# Tuning a nanobody against a MazZ domain protein

The starting design is a nanobody (VHH) modelled against a surface of helices and loops on its target, a dATP/dGTP diphosphohydrolase MazZ domain-containing protein from unclassified Caudoviricetes.

Target sequence, possibly a single domain of the protein: MYLSKLFNSQRSFSAKAFAGQTPLGVFKHLEKEAVELEEDPSDLLEWADCFILTIDGAMRSRPTVASPEWCAIRTTEAMREKSKLVTRVRSIESFKAYLNEFPSDDLDSPHAWTYLTAILVNLAGHYGISPQQLYNVVERKIDINKSRKWGAVDPNNPDQPIHHIEE

Starting design: EVQLVESGGGLVQPGGSLRLSCAASGSISGILVMAWYRQAPGKGRELVAGIAGSILTKYADSVKGRFTISRDNAKNTLYLQMNSLRPEDTAVYYCAFSTFGSFKTEYIDYWGQGTLVTVSS

The predicted pose of the binder on its target:
């Protein structure tokens, strides 16, 4: 239930804000965010940035197949399976290493992306961040991103974030 | 809604110790960061120590080894044990809670009123 809401919330924002973004583009951003996460694992918004990129990549990999609901079910199943793939990544350094070896063919696989999401949830647990805590901060970060887009749409600077201030 | 009340500040000589307390009232559901900040005269507010999630702690370099953050979940109280105090620790100390999971001040939801710590001979 919570995962499906997060996938839906992200898709409704991302489809407009990042029209034309490819799975490879999302993956390159994820590689950069993983470095930022390693620099400050105590900032839970960095965990949220990585999580958001994994769910965005899943939905962009095969848009006609990878609905928000399908992705949420697959991610839940991947977390329950406790496969070697999900459980062997126990540090941010090993997560970065996993990304460096990620097969290019898997960028078009929604299954591969939902395993990335499951890996990140499991990894956060090793850092003392429960799934519910992670989902809460992800929800907050999606709201931040929506607020920036809403107030940042200036014809000359369409991507600039802005606060949604005092109303 | 969360209300934060600090106590334990005061005047202390260099080398001394103080223990700050922050009593939280109201619903703390959804709080992801609990932290102490300080602001010296003429300076900006800076993070002193914080707890993110359940176990992640962060300390300013200037206080590592001298200050210890802790909490008592049964009492909804955050503590800062300050040892080996120095004149440069003189500041108003603020308790801070966040639902955003970040130590950046723009993501702090709740601030206490502050408690003054003065380290002087």
């Amino acid at each position: 239930m919570y995962l499906s809401k997060l996938f839906n919330s992200q898709r409704s924002f991302s489809a407009k804000a990042f029209a034309g973004q490819t799975p490879l583009g999302v993956f390159k951003h994820l590689e950069k965010e993983a470095v930022e996460l390693e620099e400050d694992p105590s900032d839970l918004l960095e965990w949220a940035d990585c999580f958001i990129l994994t769910i965005d990549g899943a939905m962009r990999s095969r848009p006609t197949v990878a609905s928000p609901e399908w992705c949420a079910i697959r991610t839940t199943e991947a977390m329950r399976e406790k496969s070697k793939l999900v459980t062997r990544v126990r540090s941010i350094e090993s997560f970065k290493a996993y990304l460096n070896e990620f097969p290019s063919d898997d960028l078009d696989s929604p299954h591969a992306w939902t395993y990335l999401t499951a890996i990140l949830v499991n990894l956060a647990g090793h850092y003392g961040i429960s799934p519910q805590q992670l989902y809460n901060v992800v929800e907050r970060k999606i709201d931040i991103n929506k607020s920036r887009k809403w107030g940042a749409v200036d014809p000359n600077n369409p991507d600039q974030p802005i606060h949604h201030i005092e109303e | 809604e969360v209300q934060l009340v600090e106590s334990g500040g005061g005047l202390v000589q260099p080398g001394g110790s103080l223990r700050l307390s922050c009593a939280a009232s109201g619903s703390i559901s959804g709080i992801l960061v609990m932290a102490w900040y300080r602001q010296a005269p003429g300076k900006g507010r800076e993070l002193v120590a914080g707890i993110a999630g359940s176990i992640l702690t962060k300390y300013a370099d200037s206080v590592k080894g001298r200050f210890t953050i802790s909490r008592d979940n049964a009492k909804n109280t955050l503590y800062l044990q300050m040892n080996s105090l120095r004149p440069e620790d003189t500041a108003v100390y603020y308790c801070a809670f966040s639902t955003f999971g970040s130590f950046k001040t723009e993501y702090i939801d709740y601030w206490g009123q502050g408690t003054l710590v003065t380290v002087s001979s």

Residues are numbered sequentially along each chain, without an antibody numbering scheme. The nanobody's CDR3 lies across the target's Ser42 to Leu45 and reaches the helix carrying Arg140 and Ile144. CDR2 meets the target's loops around Asp40 and Gly128, while Leu32 of CDR1 rests against its Leu44, Gln133 and Val137.

Every structure and every effect on binding here comes from a computer prediction, and none has been measured. Each step mutates the incumbent, the best design so far, and is compared with it.

## 1. Position 100

The first mutation puts arginine in place of Phe100, a CDR3 residue whose ring lies against the target's Arg140 and Ile144. The result is a predicted loss, so the starting design remains the incumbent.

Arg100 only grazes the target's Leu45, Val137 and Arg140, and the binder's Ser102 loses its hydrogen bond to Asp43. A flexible, positive side chain is probably a poor substitute for a ring beside another arginine.

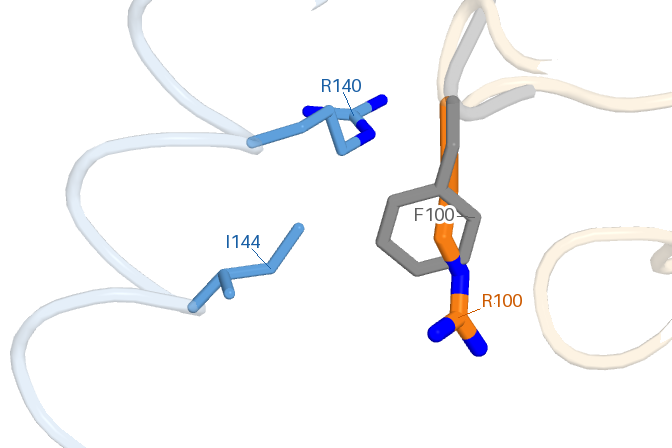
Arginine in place of Phe100 beside Arg140 and Ile144, with the old side chain gray, the new one orange and the target's residues blue. Here and below, any dashes link polar atoms that lie close in one sampled model; the text goes by what most predictions agree on, which may be fewer bonds.

## 2. Position 32

Glutamine goes in place of Leu32, the CDR1 residue touching the target's Leu44, Gln133 and Val137. The modelled interaction gets weaker, and the mutation is dropped.

Of those partners, Gln32 keeps only Val137, although the binder's Ala52 now meets Leu44. A polar amide likely suits this largely hydrophobic spot less well than leucine does.

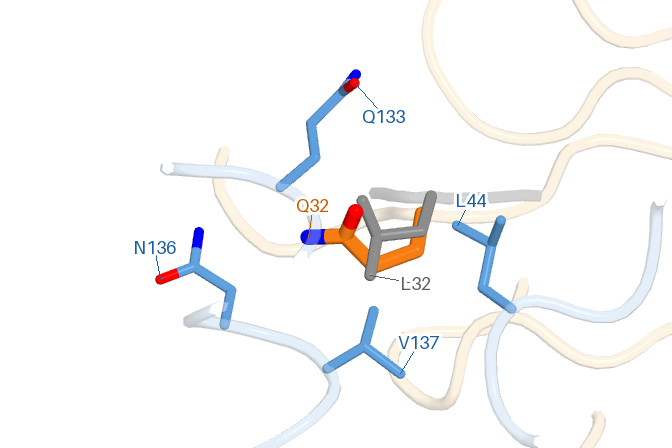
Glutamine in place of Leu32, with the target's Leu44, Gln133, Asn136 and Val137.

## 3. Position 107

This step tries glutamate in place of Tyr107, which covers the target's Leu45 and Ile144 from CDR3. A large predicted loss follows, and tyrosine stays.

Glu107 hardly reaches Leu45, and the binder's Ser102 loses hold of both Asp43 and Leu45. Exchanging a broad ring for a carboxylate appears to uncover a hydrophobic patch and unsettle the rest of the loop.

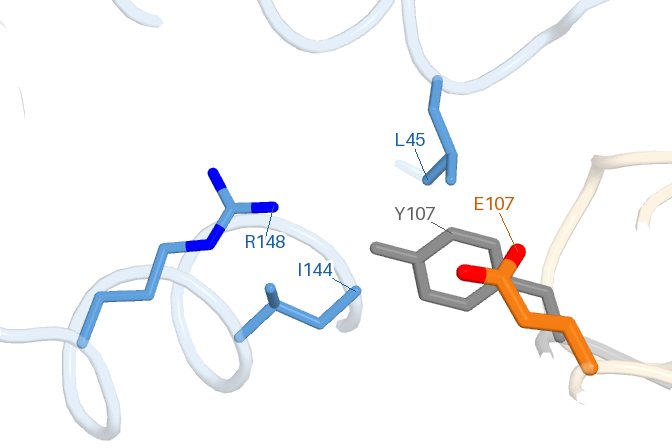
Glutamate in place of Tyr107, with the target's Leu45, Ile144 and Arg148.

## 4. Positions 55 and 100

Two mutations come together: arginine in place of Ile55 in CDR2, and tyrosine in place of Phe100 in CDR3. Ile55 sits against the target's Tyr127 and Gly128, and Phe100 against its Arg140 and Ile144. The modelled interaction gets stronger, and the double mutant becomes the incumbent.

Arg55 stays against Gly128 and adds a hydrogen bond to the backbone of the target's His126. Tyr100 preserves the contacts of the phenylalanine ring. The new bond is a plausible contributor, since backbone carbonyls at a helix end welcome positive donors, but neither mutation is tested alone.

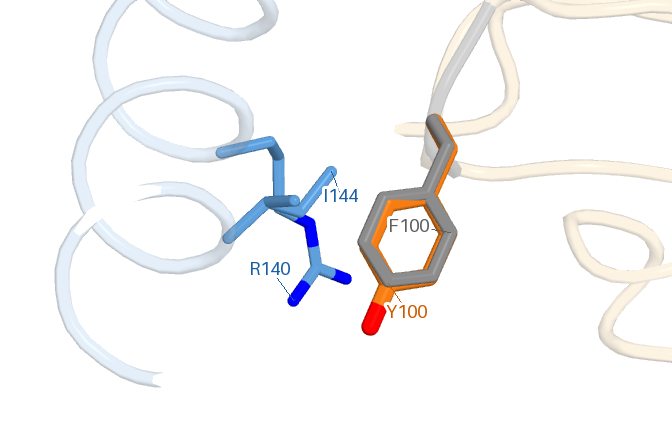
Tyrosine in place of Phe100, with the target's Arg140 and Ile144.

## 5. Positions 32 and 56

Isoleucine in place of Leu32 is paired with phenylalanine in place of Leu56. In the incumbent, Leu32 touches the target's Gln133 and Val137, while Leu56, in CDR2, touches its Ser42. The pair brings a large predicted loss and is discarded.

Ile32 contacts the target's Leu44 instead of its former partners. Phe56 spreads over Pro41, Ser42, Tyr127 and Ile129, while the binder's Phe103 comes away from Ser42. The altered shapes may disturb the fit of neighbouring loops, though the blame cannot be assigned to either mutation.

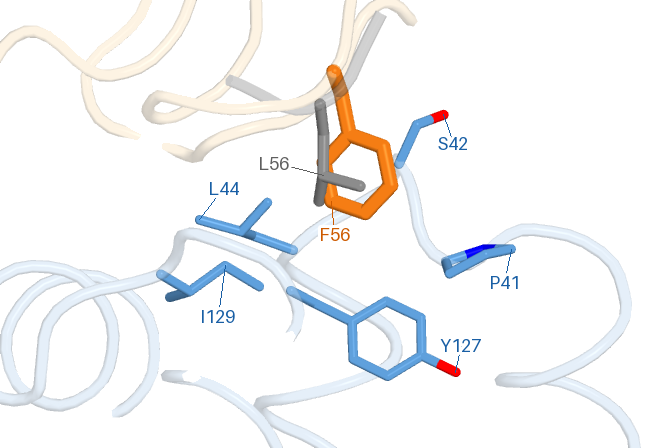
Phenylalanine in place of Leu56, with the target's Pro41, Ser42, Leu44, Tyr127 and Ile129.

## 6. Positions 101 and 102

CDR3 receives asparagine in place of Gly101 and threonine in place of Ser102. Gly101 bonds backbone to backbone with the target's Leu44, and Ser102 hydrogen-bonds to Asp43 while touching Leu45. The modelled interaction gets much weaker, leaving the incumbent unchanged.

The prediction finds no reliable placement for this variant, so its contacts cannot be read. Both side chains grow where the chains approach closely, and glycine's backbone freedom is lost, any of which could spoil the fit.

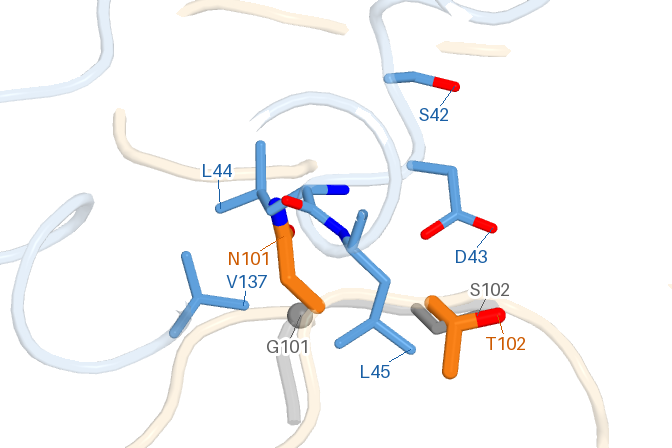
Asparagine in place of Gly101 and threonine in place of Ser102, laid onto the earlier design's pose near the target's Ser42, Asp43, Leu44, Leu45 and Val137.

## 7. Positions 54 and 102

Here the mutations are arginine in place of Ser54 and lysine in place of Ser102. Ser54, in CDR2, shares a backbone hydrogen bond with the target's Gly128, and Ser102 engages its Asp43 and Leu45. The outcome is a large predicted loss, and both serines are retained.

Arg54 keeps the Gly128 bond, and its backbone adds one to the target's Gln133. Lys102 forms a salt bridge with Asp43 and still touches Leu45. These favorable-looking contacts do not explain the result, and the mutations' effects cannot be separated.

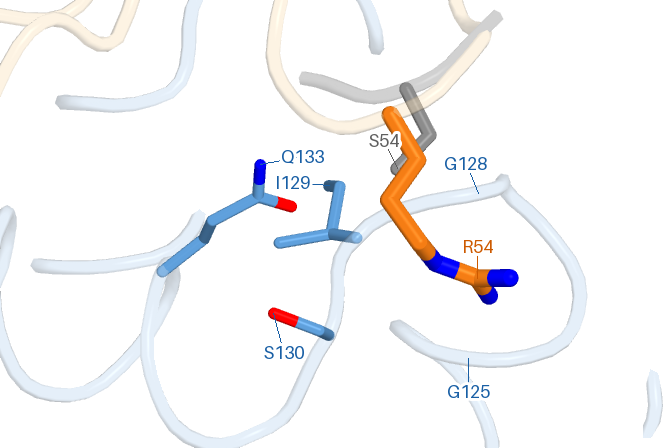
Arginine in place of Ser54, with the target's Gly125, Gly128, Ile129, Ser130 and Gln133.

## 8. Position 53

Lysine is tried in place of Gly53, a CDR2 residue that just brushes the target's Leu44, Gly128 and Gln133. The modelled interaction weakens sharply, so glycine stays.

No trustworthy binding pose emerges. Glycine's light contact probably conceals a tight space with no room for a long, charged side chain.

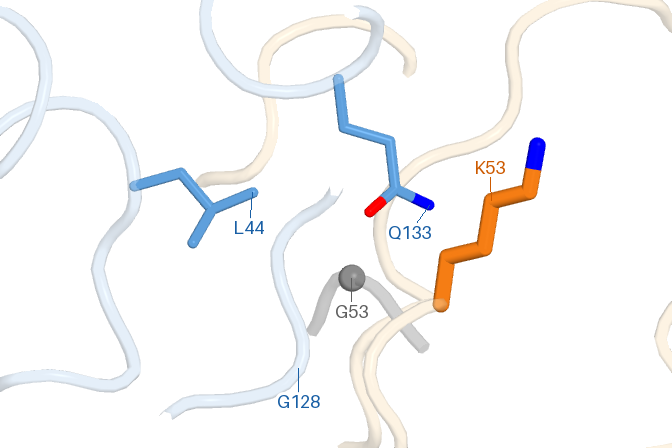
Lysine in place of Gly53, laid onto the earlier design's pose near the target's Leu44, Gly128 and Gln133.

## 9. Position 107

Valine goes in place of Tyr107, the ring over the target's Leu45 and Ile144. This gives a large predicted loss and is not kept.

Val107 makes no lasting contact with the target, and the bond from the binder's Ser102 to Asp43 disappears again. Together with the glutamate result, this suggests that the position needs tyrosine's reach and breadth, and that hydrophobicity alone is insufficient.

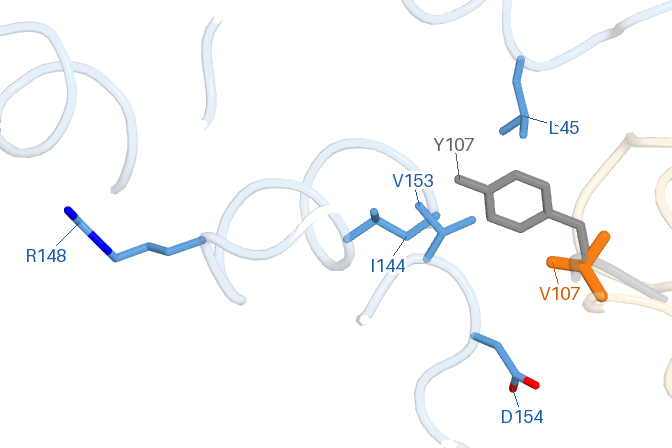
Valine in place of Tyr107, with the target's Leu45, Ile144, Arg148, Val153 and Asp154.

## 10. Position 30

This step puts arginine in place of Gly30, a CDR1 residue with no consistent target contact. The result is a predicted gain, and the variant takes over as the incumbent.

Arg30 hydrogen-bonds to the target's Asn136 and forms a salt bridge with Glu139. Its length and charge seem to extend the interface to unused polar partners without sacrificing existing contacts.

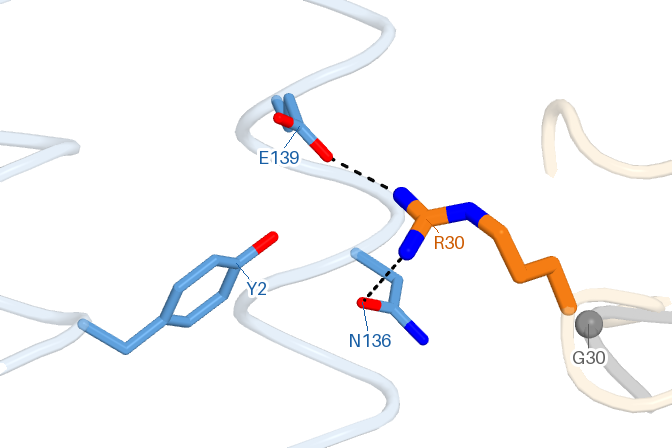
Arginine in place of Gly30, with the target's Tyr2, Asn136 and Glu139.

## 11. Position 55

The mutation is lysine in place of Arg55, which bonds to the backbone of the target's His126 and lies against Gly128. The modelled interaction is essentially unchanged, and the incumbent keeps arginine.

Lys55 preserves both contacts and also touches the target's Tyr127, while the binder's Ser54 settles against Gly128. Either long, positive donor appears able to serve here.

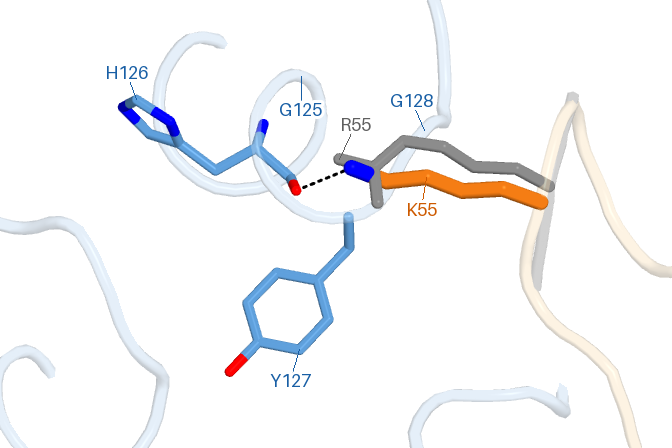
Lysine in place of Arg55, with the target's Gly125, His126, Tyr127 and Gly128.

## 12. Position 99

Leucine is tested in place of Thr99, the CDR3 residue that hydrogen-bonds to the target's Arg140. The modelled interaction gets weaker, and threonine stays.

Leu99 rests against Arg140 but has no hydroxyl to accept its hydrogen bond, which likely accounts for part of the loss. The binder's Arg30 also ends up near the like-charged Arg140, and its Leu32 and Ala52 lose touch with the target's Leu44.

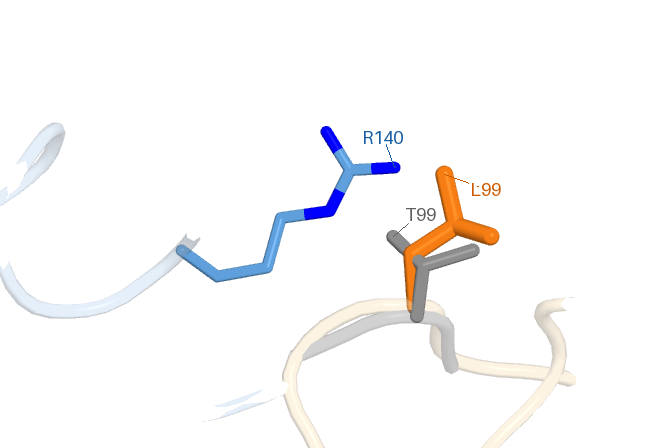
Leucine in place of Thr99, with the target's Arg140.

## 13. Position 54

Next comes phenylalanine in place of Ser54, which hydrogen-bonds to the backbone of the target's Gly128. There is a predicted gain, making this variant the incumbent.

Phe54 keeps the backbone-to-backbone bond with Gly128, lies along the target's Gly128, Ile129 and Ser130, and bonds through its own backbone to Gln133. The neighbouring Arg55 gains bonds to the backbone of Gly125 and Gly128, although Ala52 leaves the target's Leu44. The ring probably helps by covering the loop and seating CDR2 more closely.

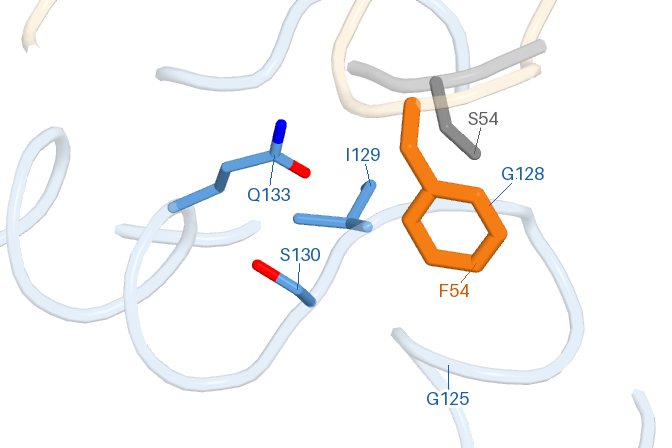
Phenylalanine in place of Ser54, with the target's Gly125, Gly128, Ile129, Ser130 and Gln133.

## 14. Position 102

Aspartate goes in place of Ser102, whose partners are the target's Asp43, by hydrogen bond, and Leu45. The modelled interaction becomes far weaker, and the mutation is set aside.

Asp102 still touches Leu45 but puts a negative charge beside Asp43, and the binder's Arg55 loses its bonds to Gly125 and Gly128. Repulsion is a likely cause. The variants carrying threonine or lysine here also lose, albeit with a second mutation, so serine's small size may matter too.

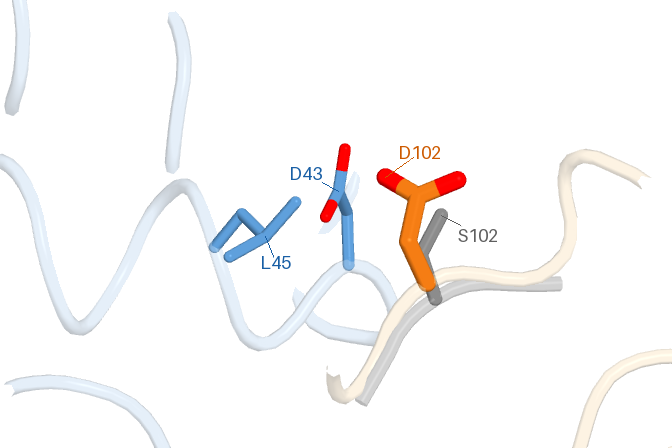
Aspartate in place of Ser102, with the target's Asp43 and Leu45.

## 15. Position 55

This step tries tyrosine in place of Arg55, now bonded to the backbone of the target's Gly125, His126 and Gly128. The predicted loss is large, so arginine remains.

Tyr55 lies against Tyr127 and Gly128 and bonds to the Gly128 backbone, but the links to Gly125 and His126 are gone. The binder's Phe54 also loses Ile129 and Gln133. A rigid, neutral ring apparently cannot serve the helix end as arginine or lysine can.

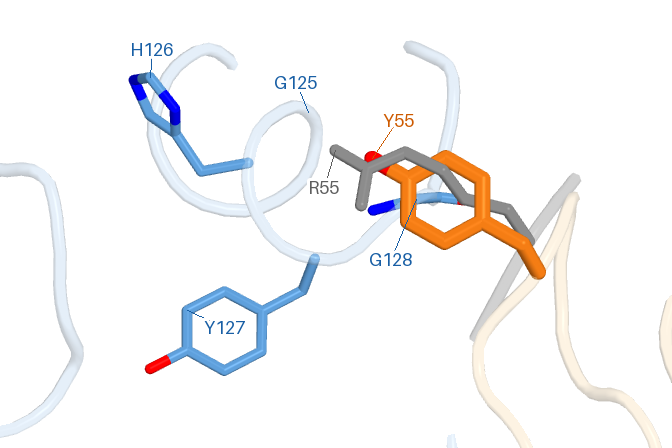
Tyrosine in place of Arg55, with the target's Gly125, His126, Tyr127 and Gly128.

## 16. Position 99

Phenylalanine is put in place of Thr99, the hydrogen-bond partner of the target's Arg140. It brings a predicted loss, and the incumbent stands.

Like leucine, Phe99 touches Arg140 without bonding to it. Both results suggest that a small hydroxyl side chain is worth more here than added hydrophobic surface.

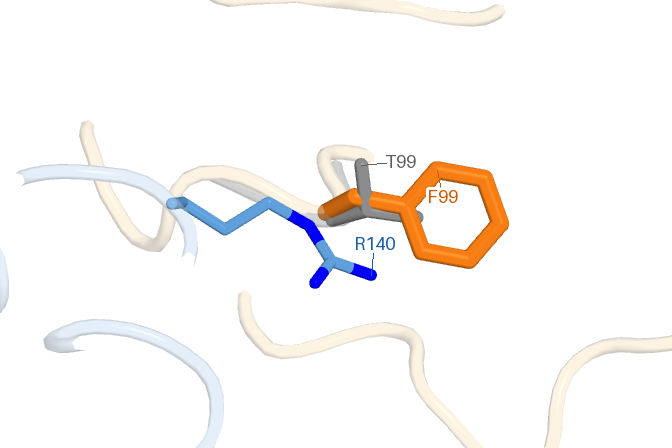
Phenylalanine in place of Thr99, with the target's Arg140.

## 17. Position 58

The mutation is asparagine in place of Lys58, a CDR2 residue that forms a salt bridge with the target's Asp40 and both touches and hydrogen-bonds to Ser42. The modelled interaction holds about steady, and lysine is retained.

Asn58 keeps the Ser42 contacts but gives up the salt bridge. That charge pair therefore seems to contribute little, perhaps because water competes for it.

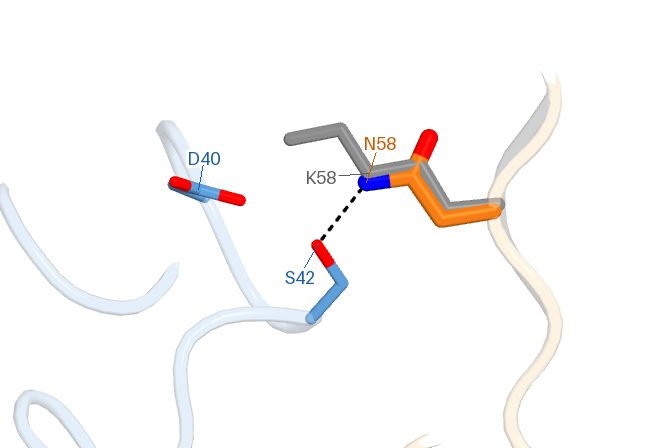
Asparagine in place of Lys58, with the target's Asp40 and Ser42.

## The final design

The best design is the incumbent from step 13. It carries arginine in place of Gly30, phenylalanine in place of Ser54, arginine in place of Ile55 and tyrosine in place of Phe100. It shows a large predicted gain over the start, and its interface is modelled with confidence.

Final sequence: EVQLVESGGGLVQPGGSLRLSCAASGSISRILVMAWYRQAPGKGRELVAGIAGFRLTKYADSVKGRFTISRDNAKNTLYLQMNSLRPEDTAVYYCAFSTYGSFKTEYIDYWGQGTLVTVSS

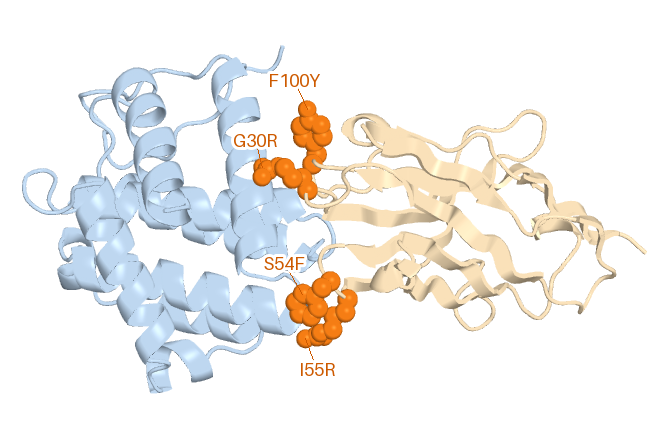
The whole final complex, with the target pale blue, the binder pale orange and the side chains that differ from the start as orange spheres.

## What this target wants from a binder

In CDR3, the predictions favor aromatic rings at position 107, over the target's Leu45 and Ile144, and at position 100, against its Arg140 and Ile144. Between them they favor keeping Gly101 and Ser102 close to the target's Asp43 and Leu44, with Thr99 offering a hydroxyl to Arg140.

In CDR2, they favor phenylalanine at position 54 along the target's Gly128 loop, and arginine or lysine at position 55 to bond with the backbone around His126. Position 58 accepts lysine or asparagine, both of which hold the target's Ser42. In CDR1, they favor leucine at position 32 for the patch around the target's Val137, and arginine at position 30 to reach Asn136 and Glu139.

The predictions argue against a long side chain at position 53, a smaller one at 107, a hydrophobic one at 99 and tyrosine at 55. They also disfavor arginine at 100, glutamine at 32 and a negative charge facing the target's Asp43. Overall, they favor preserving the close fit of CDR3 while adding contacts from CDR1 and CDR2.